The target is a MerR family transcriptional regulator from Syntrophobacteraceae.

Target sequence: MIRLRRTSRLEAYLDVYDVAAETGVHPEFIRRLVRLGLLDPVEAREDERLLFEVSAVPLVRKIIRLRRDLGLNYAGIGVVLELMERIESLEAKIRELEGDLFE

Starting minibinder: NEEDEQFKRFIRALATLFRILKKLAKRAAKAKSLKVLKEIIEVSEEILRIYKQYLDALEEPDDELEDEYEELLDDFDFMKRLYEEVEAEQ

A model of the two together, with the target as the first chain:
């Protein structure tokens, strides 16, 4: 379930059950990812209530895919995810440079 | 054993990421960017350190992964030579 806050700007947050439903996993899997540091909530009060940005859904799907496709344990997934983010950032910088070559 | 198999899967994933970085290094060199090329070399070196750490932690040596490590070291030297070539052109 998406919850909207009353602000000057519309924001949608997901709770643990929303993220679990969108990704096809048990809510305890989401809590496990938070405890392992692989998923960061927007606000956390000692497991009472966890809220996430919508971007948590594609991240959890990526974690599931890495575990399924590569057979990695969670410590390995964390390292691979961090390296992939750095590599994606470098590729983006290169694409900008390659575009500038025609200018 | 199961722990060794987990380590080997991780090592193979690291090799995959390294090969992506090698391709990016060639592109960065063609674009003449020393800054991006240096960053690529730094990430590649970190991957090699982690690879070696887990390779050395295997209870049973794996000749194929050791051979692959040597190939990655050669590729790393290639990346450093790309940096030197672009630097000389500046």
């Amino acid at each position: 379930m998406i919850r909207l806050r009353r602000t000057s700007r519309l924001e949608a947050y997901l709770d643990v059950y929303d993220v679990a439903a969108e990704t096809g996993v048990h809510p305890e899997f989401i809590r496990r990812l938070v405890r392992l540091g692989l998923l960061d909530p927007v606000e956390a009060r000692e497991d009472e209530r966890l809220l996430f940005e919508v971007s948590a859904v594609p991240l959890v799907r990526k974690i599931i895919r890495l575990r399924r496709d590569l057979g990695l344990n969670y410590a390995g997934i964390g390292v691979v995810l961090e390296l992939m983010e750095r590599i994606e950032s470098l590729e983006a910088k290169i694409r900008e440079l390659e575009g500038d070559l025609f200018e | 054993n199961e722990e060794d198999e987990q380590f080997k899967r991780f090592i193979r994933a690291l090799a995959t990421l390294f090969r992506i970085l090698k391709k990016l290094a060639k592109r960065a060199a063609k674009a003449k960017s020393l800054k991006v090329l240096k960053e690529i070399i730094e990430v590649s070196e970190e991957i090699l350190r982690i690879y070696k750490q887990y390779l050395d932690a295997l209870e049973e040596p794996d000749d194929e992964l050791e051979d692959e490590y040597e190939e990655l070291l050669d590729d790393f030297d290639f990346m450093k030579r790309l940096y030197e070539e672009v630097e000389a052109e500046q």

Every structure and every change in binding described here was computed, and none was measured.

## Candidate 1: A31R

A31R, in the binder's first helix, made no difference to predicted binding. Ala31 rested against the target's Leu97, and the longer arginine reached Glu98 and Leu101 as well, though without forming a salt bridge. The extra reach brought no evident benefit, so the starting design remained the template, the best design so far on which each candidate was built.

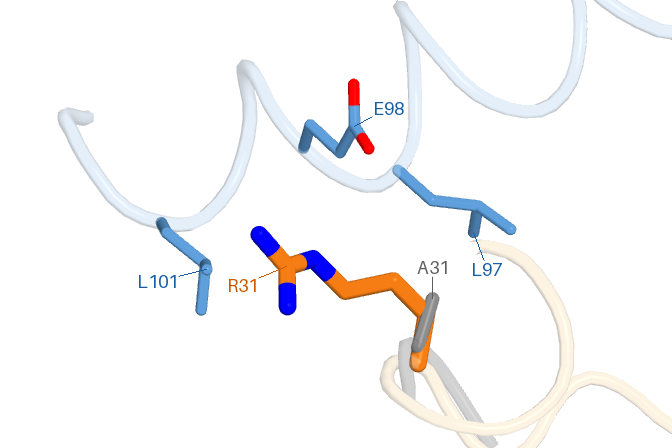
A31R beside the target's Leu97, Glu98 and Leu101, with the old side chain in gray, the new one in orange and target residues in blue. Here and below, any dashes link polar atoms that lie close in one sampled model; the discussion ignores those that don't recur across predictions.

## Candidate 2: L14F/A28T

With L14F/A28T, both in the first helix, the modelled interface deteriorated. Leu14 had only grazed the target's Leu83, whereas phenylalanine pressed against Val79, Val80 and Leu83. Thr28 kept alanine's contact with the target's Ile94.

Elsewhere, the binder's Arg9 and Phe10 lost their packing against the target's Gly71 and Val79, respectively. Added bulk may have nudged the helix out of place, but neither substitution was tested alone. Both were dropped.

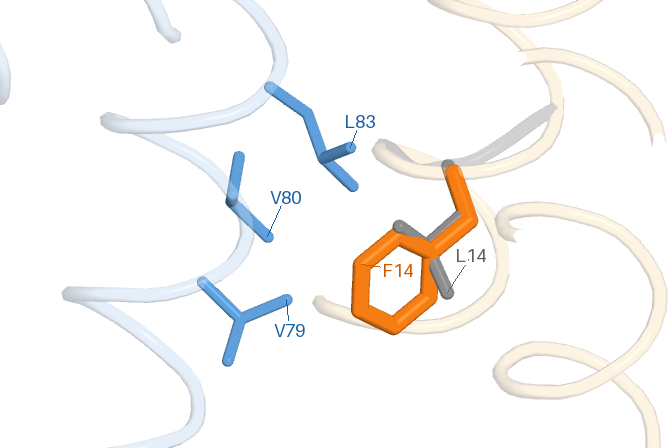
L14F with the target's Val79, Val80 and Leu83, the old binder superimposed on the new pose.

## Candidate 3: E46D

E46D, in the second helix, was predicted to be harmless. Aspartate is one carbon shorter than glutamate but carries the same charge, and it preserved the salt bridge to the target's Arg86. Either length appeared to serve, and the template kept Glu46.

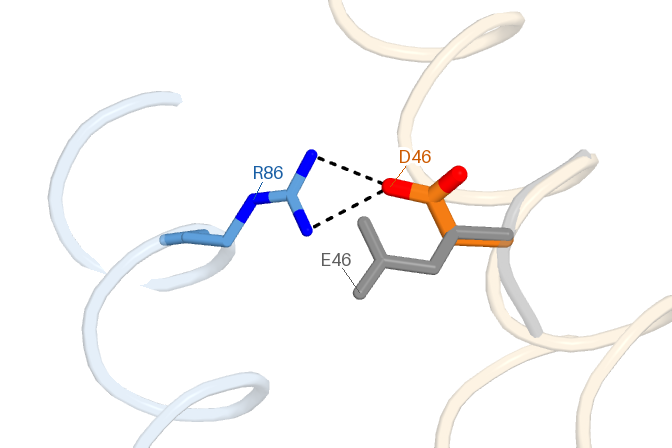
E46D next to the target's Arg86.

## Candidate 4: M79Q

The third-helix substitution M79Q produced neither a predicted gain nor a loss. The binder's Met79 had no stable contact with the target, and the more polar glutamine made none either. It was not carried forward.

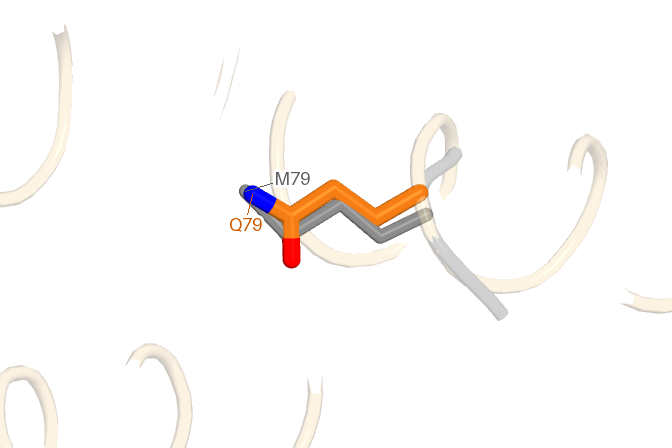
M79Q, with no target residue near enough to draw.

## Candidate 5: R9Y/V36I

The R9Y/V36I candidate was expected to bind about as well as the template. In the first helix, tyrosine retained Arg9's contact with the target's Gly71 and added Leu70. In the second, isoleucine lay against the target's Lys93 and Ile94, as Val36 had, and extended to Leu97. Touching more hydrophobic surface was not enough here, and the template stood.

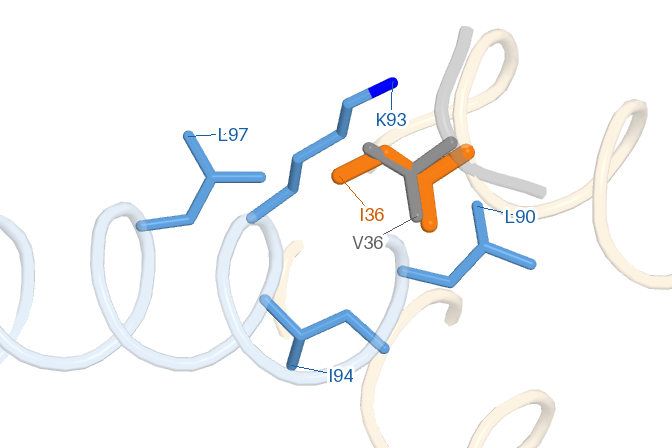
V36I among the target's Leu90, Lys93, Ile94 and Leu97.

## Candidate 6: R9A

Trimming a first-helix side chain with R9A left the modelled interface about as good as before. Arginine had leaned on the target's Gly71, while alanine only brushed Leu70, Gly71 and Leu72. Together with the tyrosine result, this suggested that the side chain at binder position 9 mattered little. Arg9 stayed.

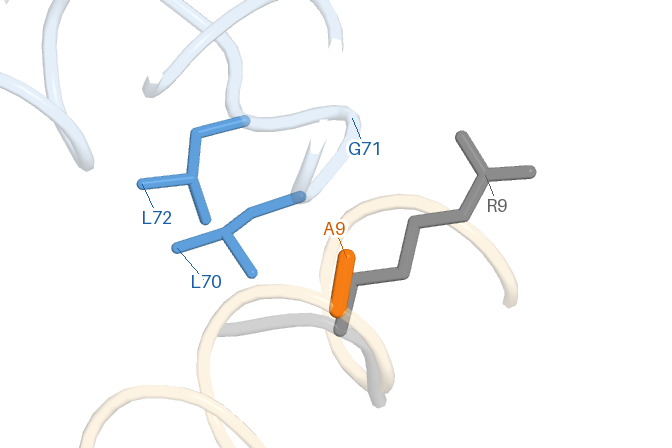
R9A near the target's Leu70, Gly71 and Leu72.

## Candidate 7: L21V/R27I

L21V/R27I, in the first helix, brought a large predicted loss. Val21 still met the target's Ile87, as leucine had. Arg27, however, had formed salt bridges with the target's Glu91 and Glu98 while lying against Ile94. Isoleucine touched Ile94 and Glu98 but had no charge to offer, and the binder's Ala28 also lost contact with Ile94.

The missing salt bridges are a likely cause, apparently outweighing any relief from removing a positive charge near the target's Arg95. Shortening Leu21 could have contributed too, since the substitutions came together. Neither was kept.

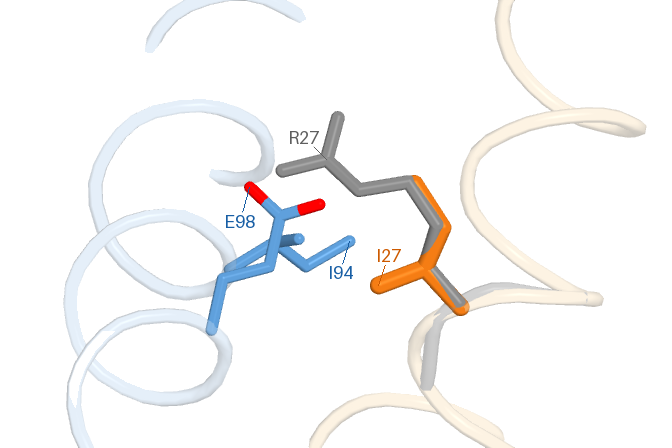
R27I with the target's Ile94 and Glu98, the old binder overlaid on the new pose.

## Candidate 8: A31K

A31K was predicted to be neutral. Like arginine at this first-helix position, lysine kept alanine's contact with the target's Leu97 and added Glu98 and Leu101. Neither long, positive side chain formed a salt bridge there, which may explain why Ala31 did just as well and stayed in the template.

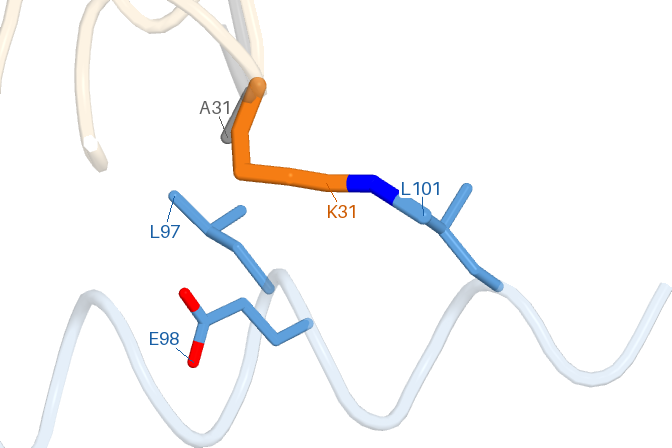
A31K alongside the target's Leu97, Glu98 and Leu101.

## Candidate 9: E39N

Predicted binding held steady with E39N in the second helix. Asparagine stayed against the target's Leu90 but gave up glutamate's salt bridge to Lys93, and the binder's Val36 lost touch with that lysine too. The ion pair seemed dispensable, perhaps because water competes well for charges on a protein surface. The template was unchanged.

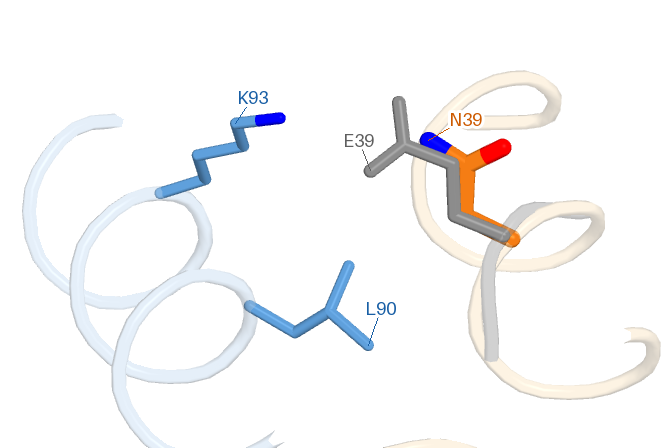
E39N with the target's Leu90 and Lys93.

## Candidate 10: E84K

Reversing a third-helix charge with E84K had no appreciable effect on the modelled interface. Neither glutamate nor lysine made a lasting contact with the target from this position, and the binder kept Glu84.

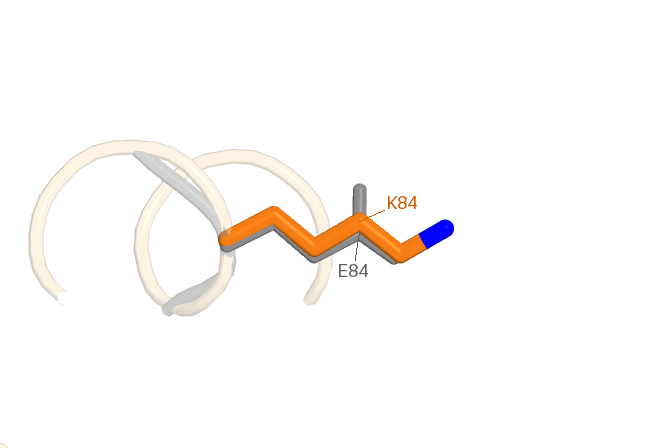
E84K, with no target residue within drawing range.

## Candidate 11: F7A/I20K

F7A/I20K, both in the first helix, was predicted to boost binding. Position 7 had no stable target contact as either phenylalanine or alanine. Ile20 had only skimmed the target's Ile87, whereas lysine settled against it.

Lysine's long hydrocarbon stem can cover a hydrophobic neighbor, and its positive tip may have suited the target's nearby Glu91. An indirect benefit from removing the binder's Phe7 is also possible, so the credit belongs to the pair. This candidate became the template.

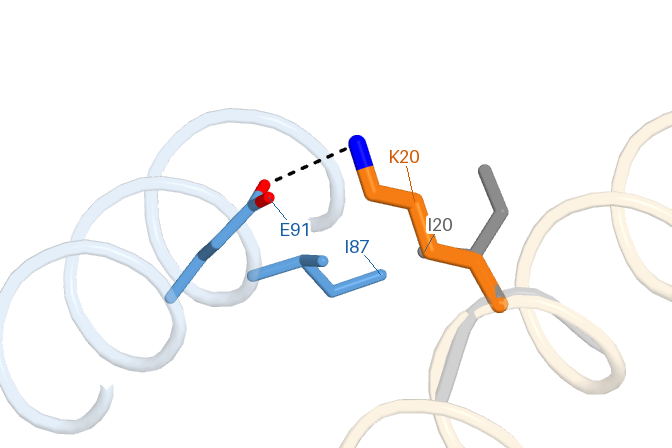
I20K beside the target's Ile87 and Glu91.

## Candidate 12: I40Y/I50M

Adding I40Y/I50M to the second helix gave no predicted gain over the new template. Ile40 had lightly touched the target's Leu90 and Ile94; tyrosine packed against both and hydrogen-bonded to the backbone of Leu90 and Glu91. Met50 lay against the target's Val79 and Leu83, where isoleucine had just grazed Val79.

The binder's Arg9 also gained a hydrogen bond to the backbone of the target's Gly71, while its Leu24 lost contact with the target's Ile94. That loss may have offset the additions, and the pair was set aside.

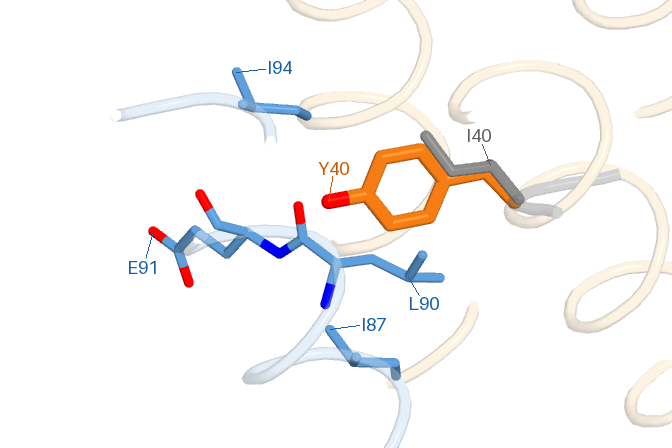
I40Y among the target's Ile87, Leu90, Glu91 and Ile94.

## Candidate 13: E42D

The E42D candidate was expected to be neither a stronger nor a weaker binder. This second-helix position kept its negative charge and had no persistent contact with the target before or after. Glu42 remained.

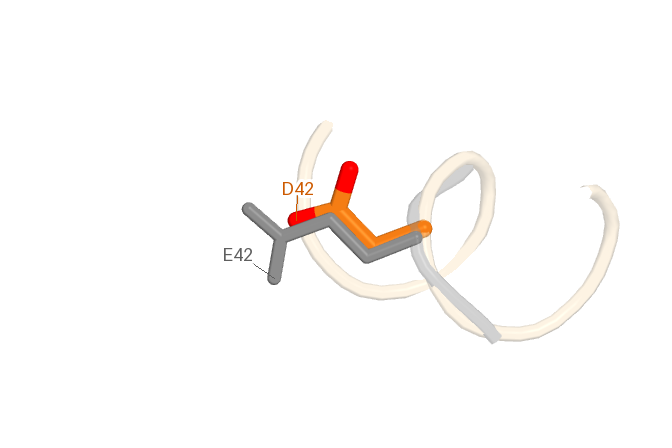
E42D, with no target residue close enough to show.

## Candidate 14: A13G

A13G, in the first helix, was predicted to diminish binding. Alanine's methyl group had made glancing contact with the target's Leu70 and Val80, and glycine held on to neither. The binder's Gln6 also lost its hydrogen bond to the backbone of the target's Asn73, although Ile40 moved into closer contact with the target's Leu90.

Glycine tends to destabilize helices, so it may have loosened this stretch as well as leaving a small gap. The template kept Ala13.

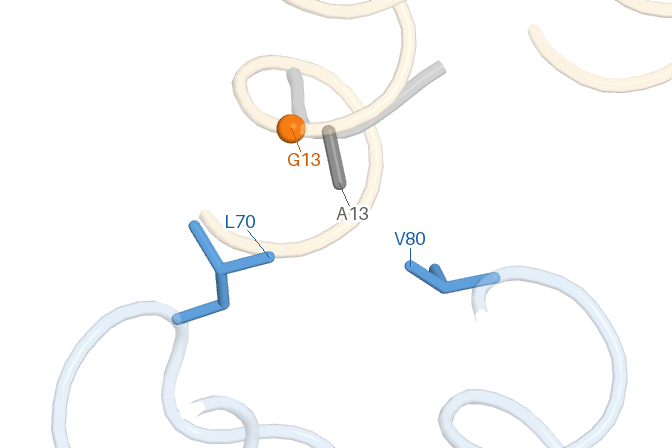
A13G facing the target's Leu70 and Val80.

## Candidate 15: E87K

E87K, another charge reversal in the third helix, was predicted to be harmless. Neither the binder's Glu87 nor the lysine replacing it engaged the target in any steady way, and the substitution was not retained.

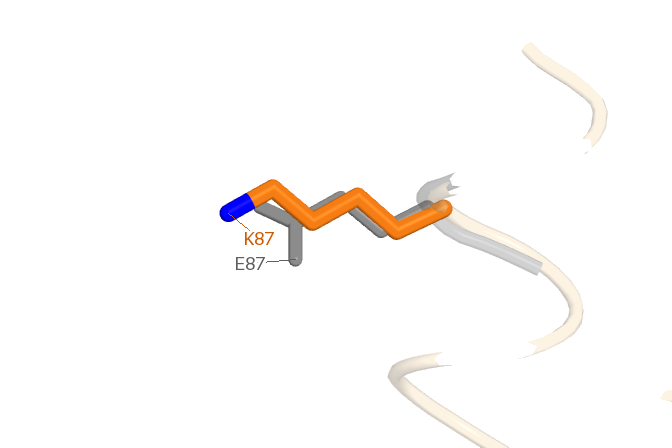
E87K, too far from the target for any of its residues to appear.

## Candidate 16: E39Q

With E39Q, the modelled interface neither improved nor deteriorated. Glutamine kept this second-helix position against the target's Leu90 and replaced the salt bridge to Lys93 with a hydrogen bond. As with asparagine, the negative charge appeared optional, but removing it offered no advantage and Glu39 stayed.

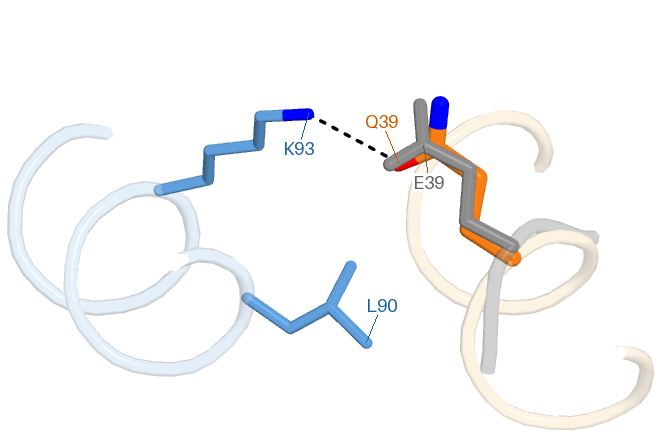
E39Q next to the target's Leu90 and Lys93.

## Candidate 17: I50V

Shortening a second-helix side chain with I50V left predicted binding essentially unchanged. Valine lost isoleucine's faint contact with the target's Val79, while the binder's Arg9 gained a hydrogen bond to the backbone of the target's Gly71. Position 50 seemed to contribute little, and the template carried on as it was.

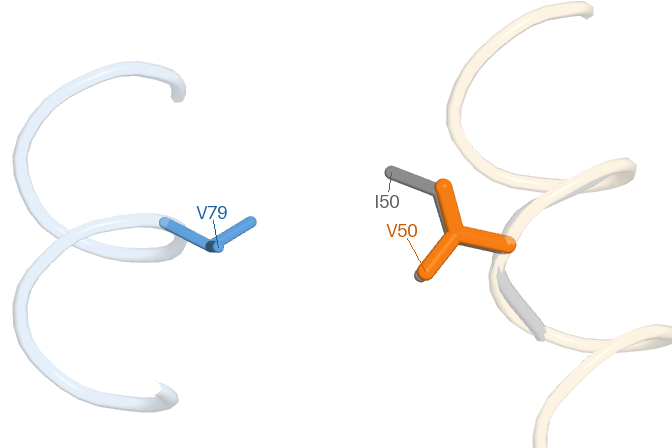
I50V near the target's Val79.

## Candidate 18: I40V

I40V was also predicted to be neutral. Valine sat against the target's Leu90, where isoleucine had only brushed Leu90 and Ile94. Having accepted both a smaller side chain and, alongside I50M, a much larger one, this second-helix position looked permissive. Ile40 was retained.

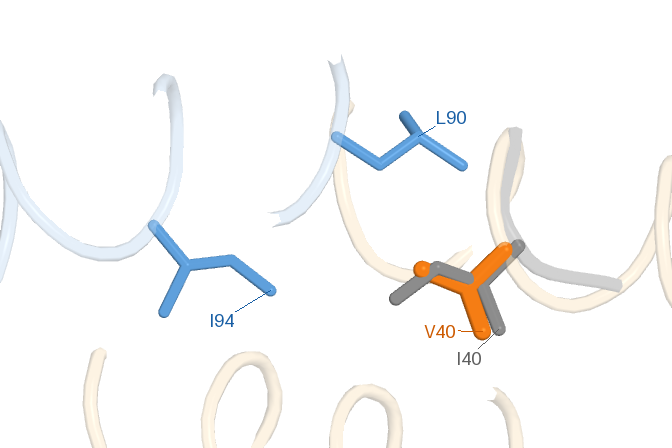
I40V with the target's Leu90 and Ile94.

## Candidate 19: F10V

With F10V in the first helix, the modelled interface improved. Phenylalanine had pressed against the target's Gly76, Val79 and Val80, while valine made only light contact with Leu72, Gly76 and Val79.

The new contacts came from its neighbors in the binder. Gln6 added a hydrogen bond to the target's Asn73, Arg9 bonded to the backbone of Gly71, and Ala13 closed in on Val80. The bulky ring may have been holding the helix slightly away from the target. F10V was carried forward.

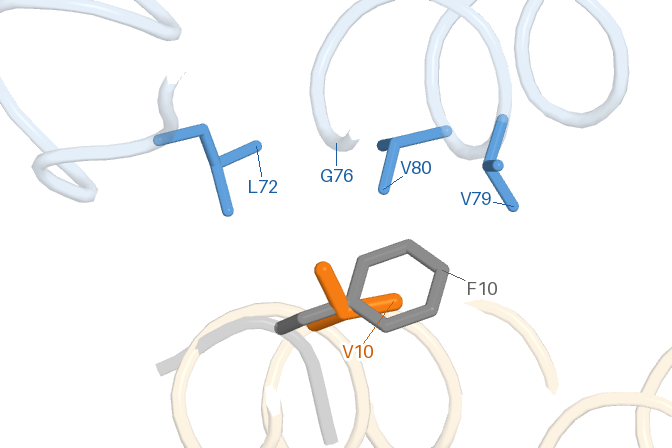
F10V among the target's Leu72, Gly76, Val79 and Val80.

## What this target wants

The best design combined F7A/F10V/I20K and was expected to be a much stronger binder than the starting one. Its interface was modelled with confidence and included a salt bridge from the binder's Lys20 to the target's Glu91.

Final sequence: NEEDEQAKRVIRALATLFRKLKKLAKRAAKAKSLKVLKEIIEVSEEILRIYKQYLDALEEPDDELEDEYEELLDDFDFMKRLYEEVEAEQ

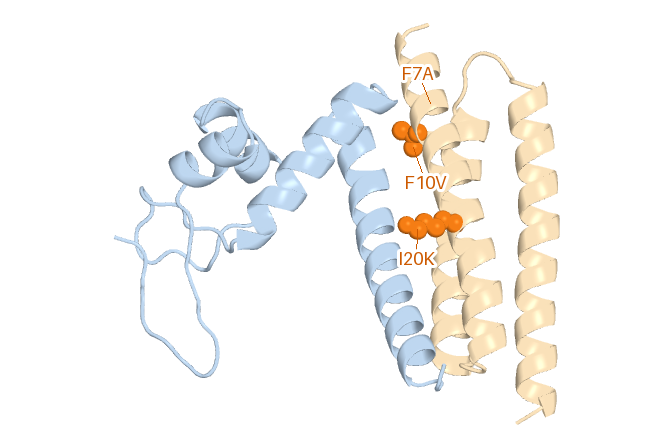
The final complex, with the target in pale blue, the binder in pale orange and side chains that differ from the start as orange spheres.

The predictions favor a first helix that fits closely along the target's hydrophobic helical face. At one end, the binder's Gln6 and Arg9 hydrogen-bond to the target's loop around Gly71, although the arginine side chain looked replaceable. Compact residues suit the next turns, with valine preferred to phenylalanine at position 10 and alanine to glycine at 13. Farther along, the binder's Leu17, Leu21, Leu24, Ala28 and Ala31 supply nonpolar cover for the target's Met84, Ile87, Ile94 and Leu97.

Long, positive side chains appear to suit binder positions 20 and 27, where they can lie against the target's isoleucines and pair with Glu91 and Glu98, though the evidence for each came from a double substitution. The second helix lends more tolerant support, including Val36 against the target's Ile94, Ile47 against Leu83 and an acidic residue at 46 facing Arg86. The third-helix positions tested made no predicted difference.

The predictions argue against glycine at 13, the bulkier L14F/A28T pair and, above all, L21V/R27I. Larger side chains that simply touched more of the target repeatedly brought no predicted gain, so a close fit and well-placed charges look like the better guide.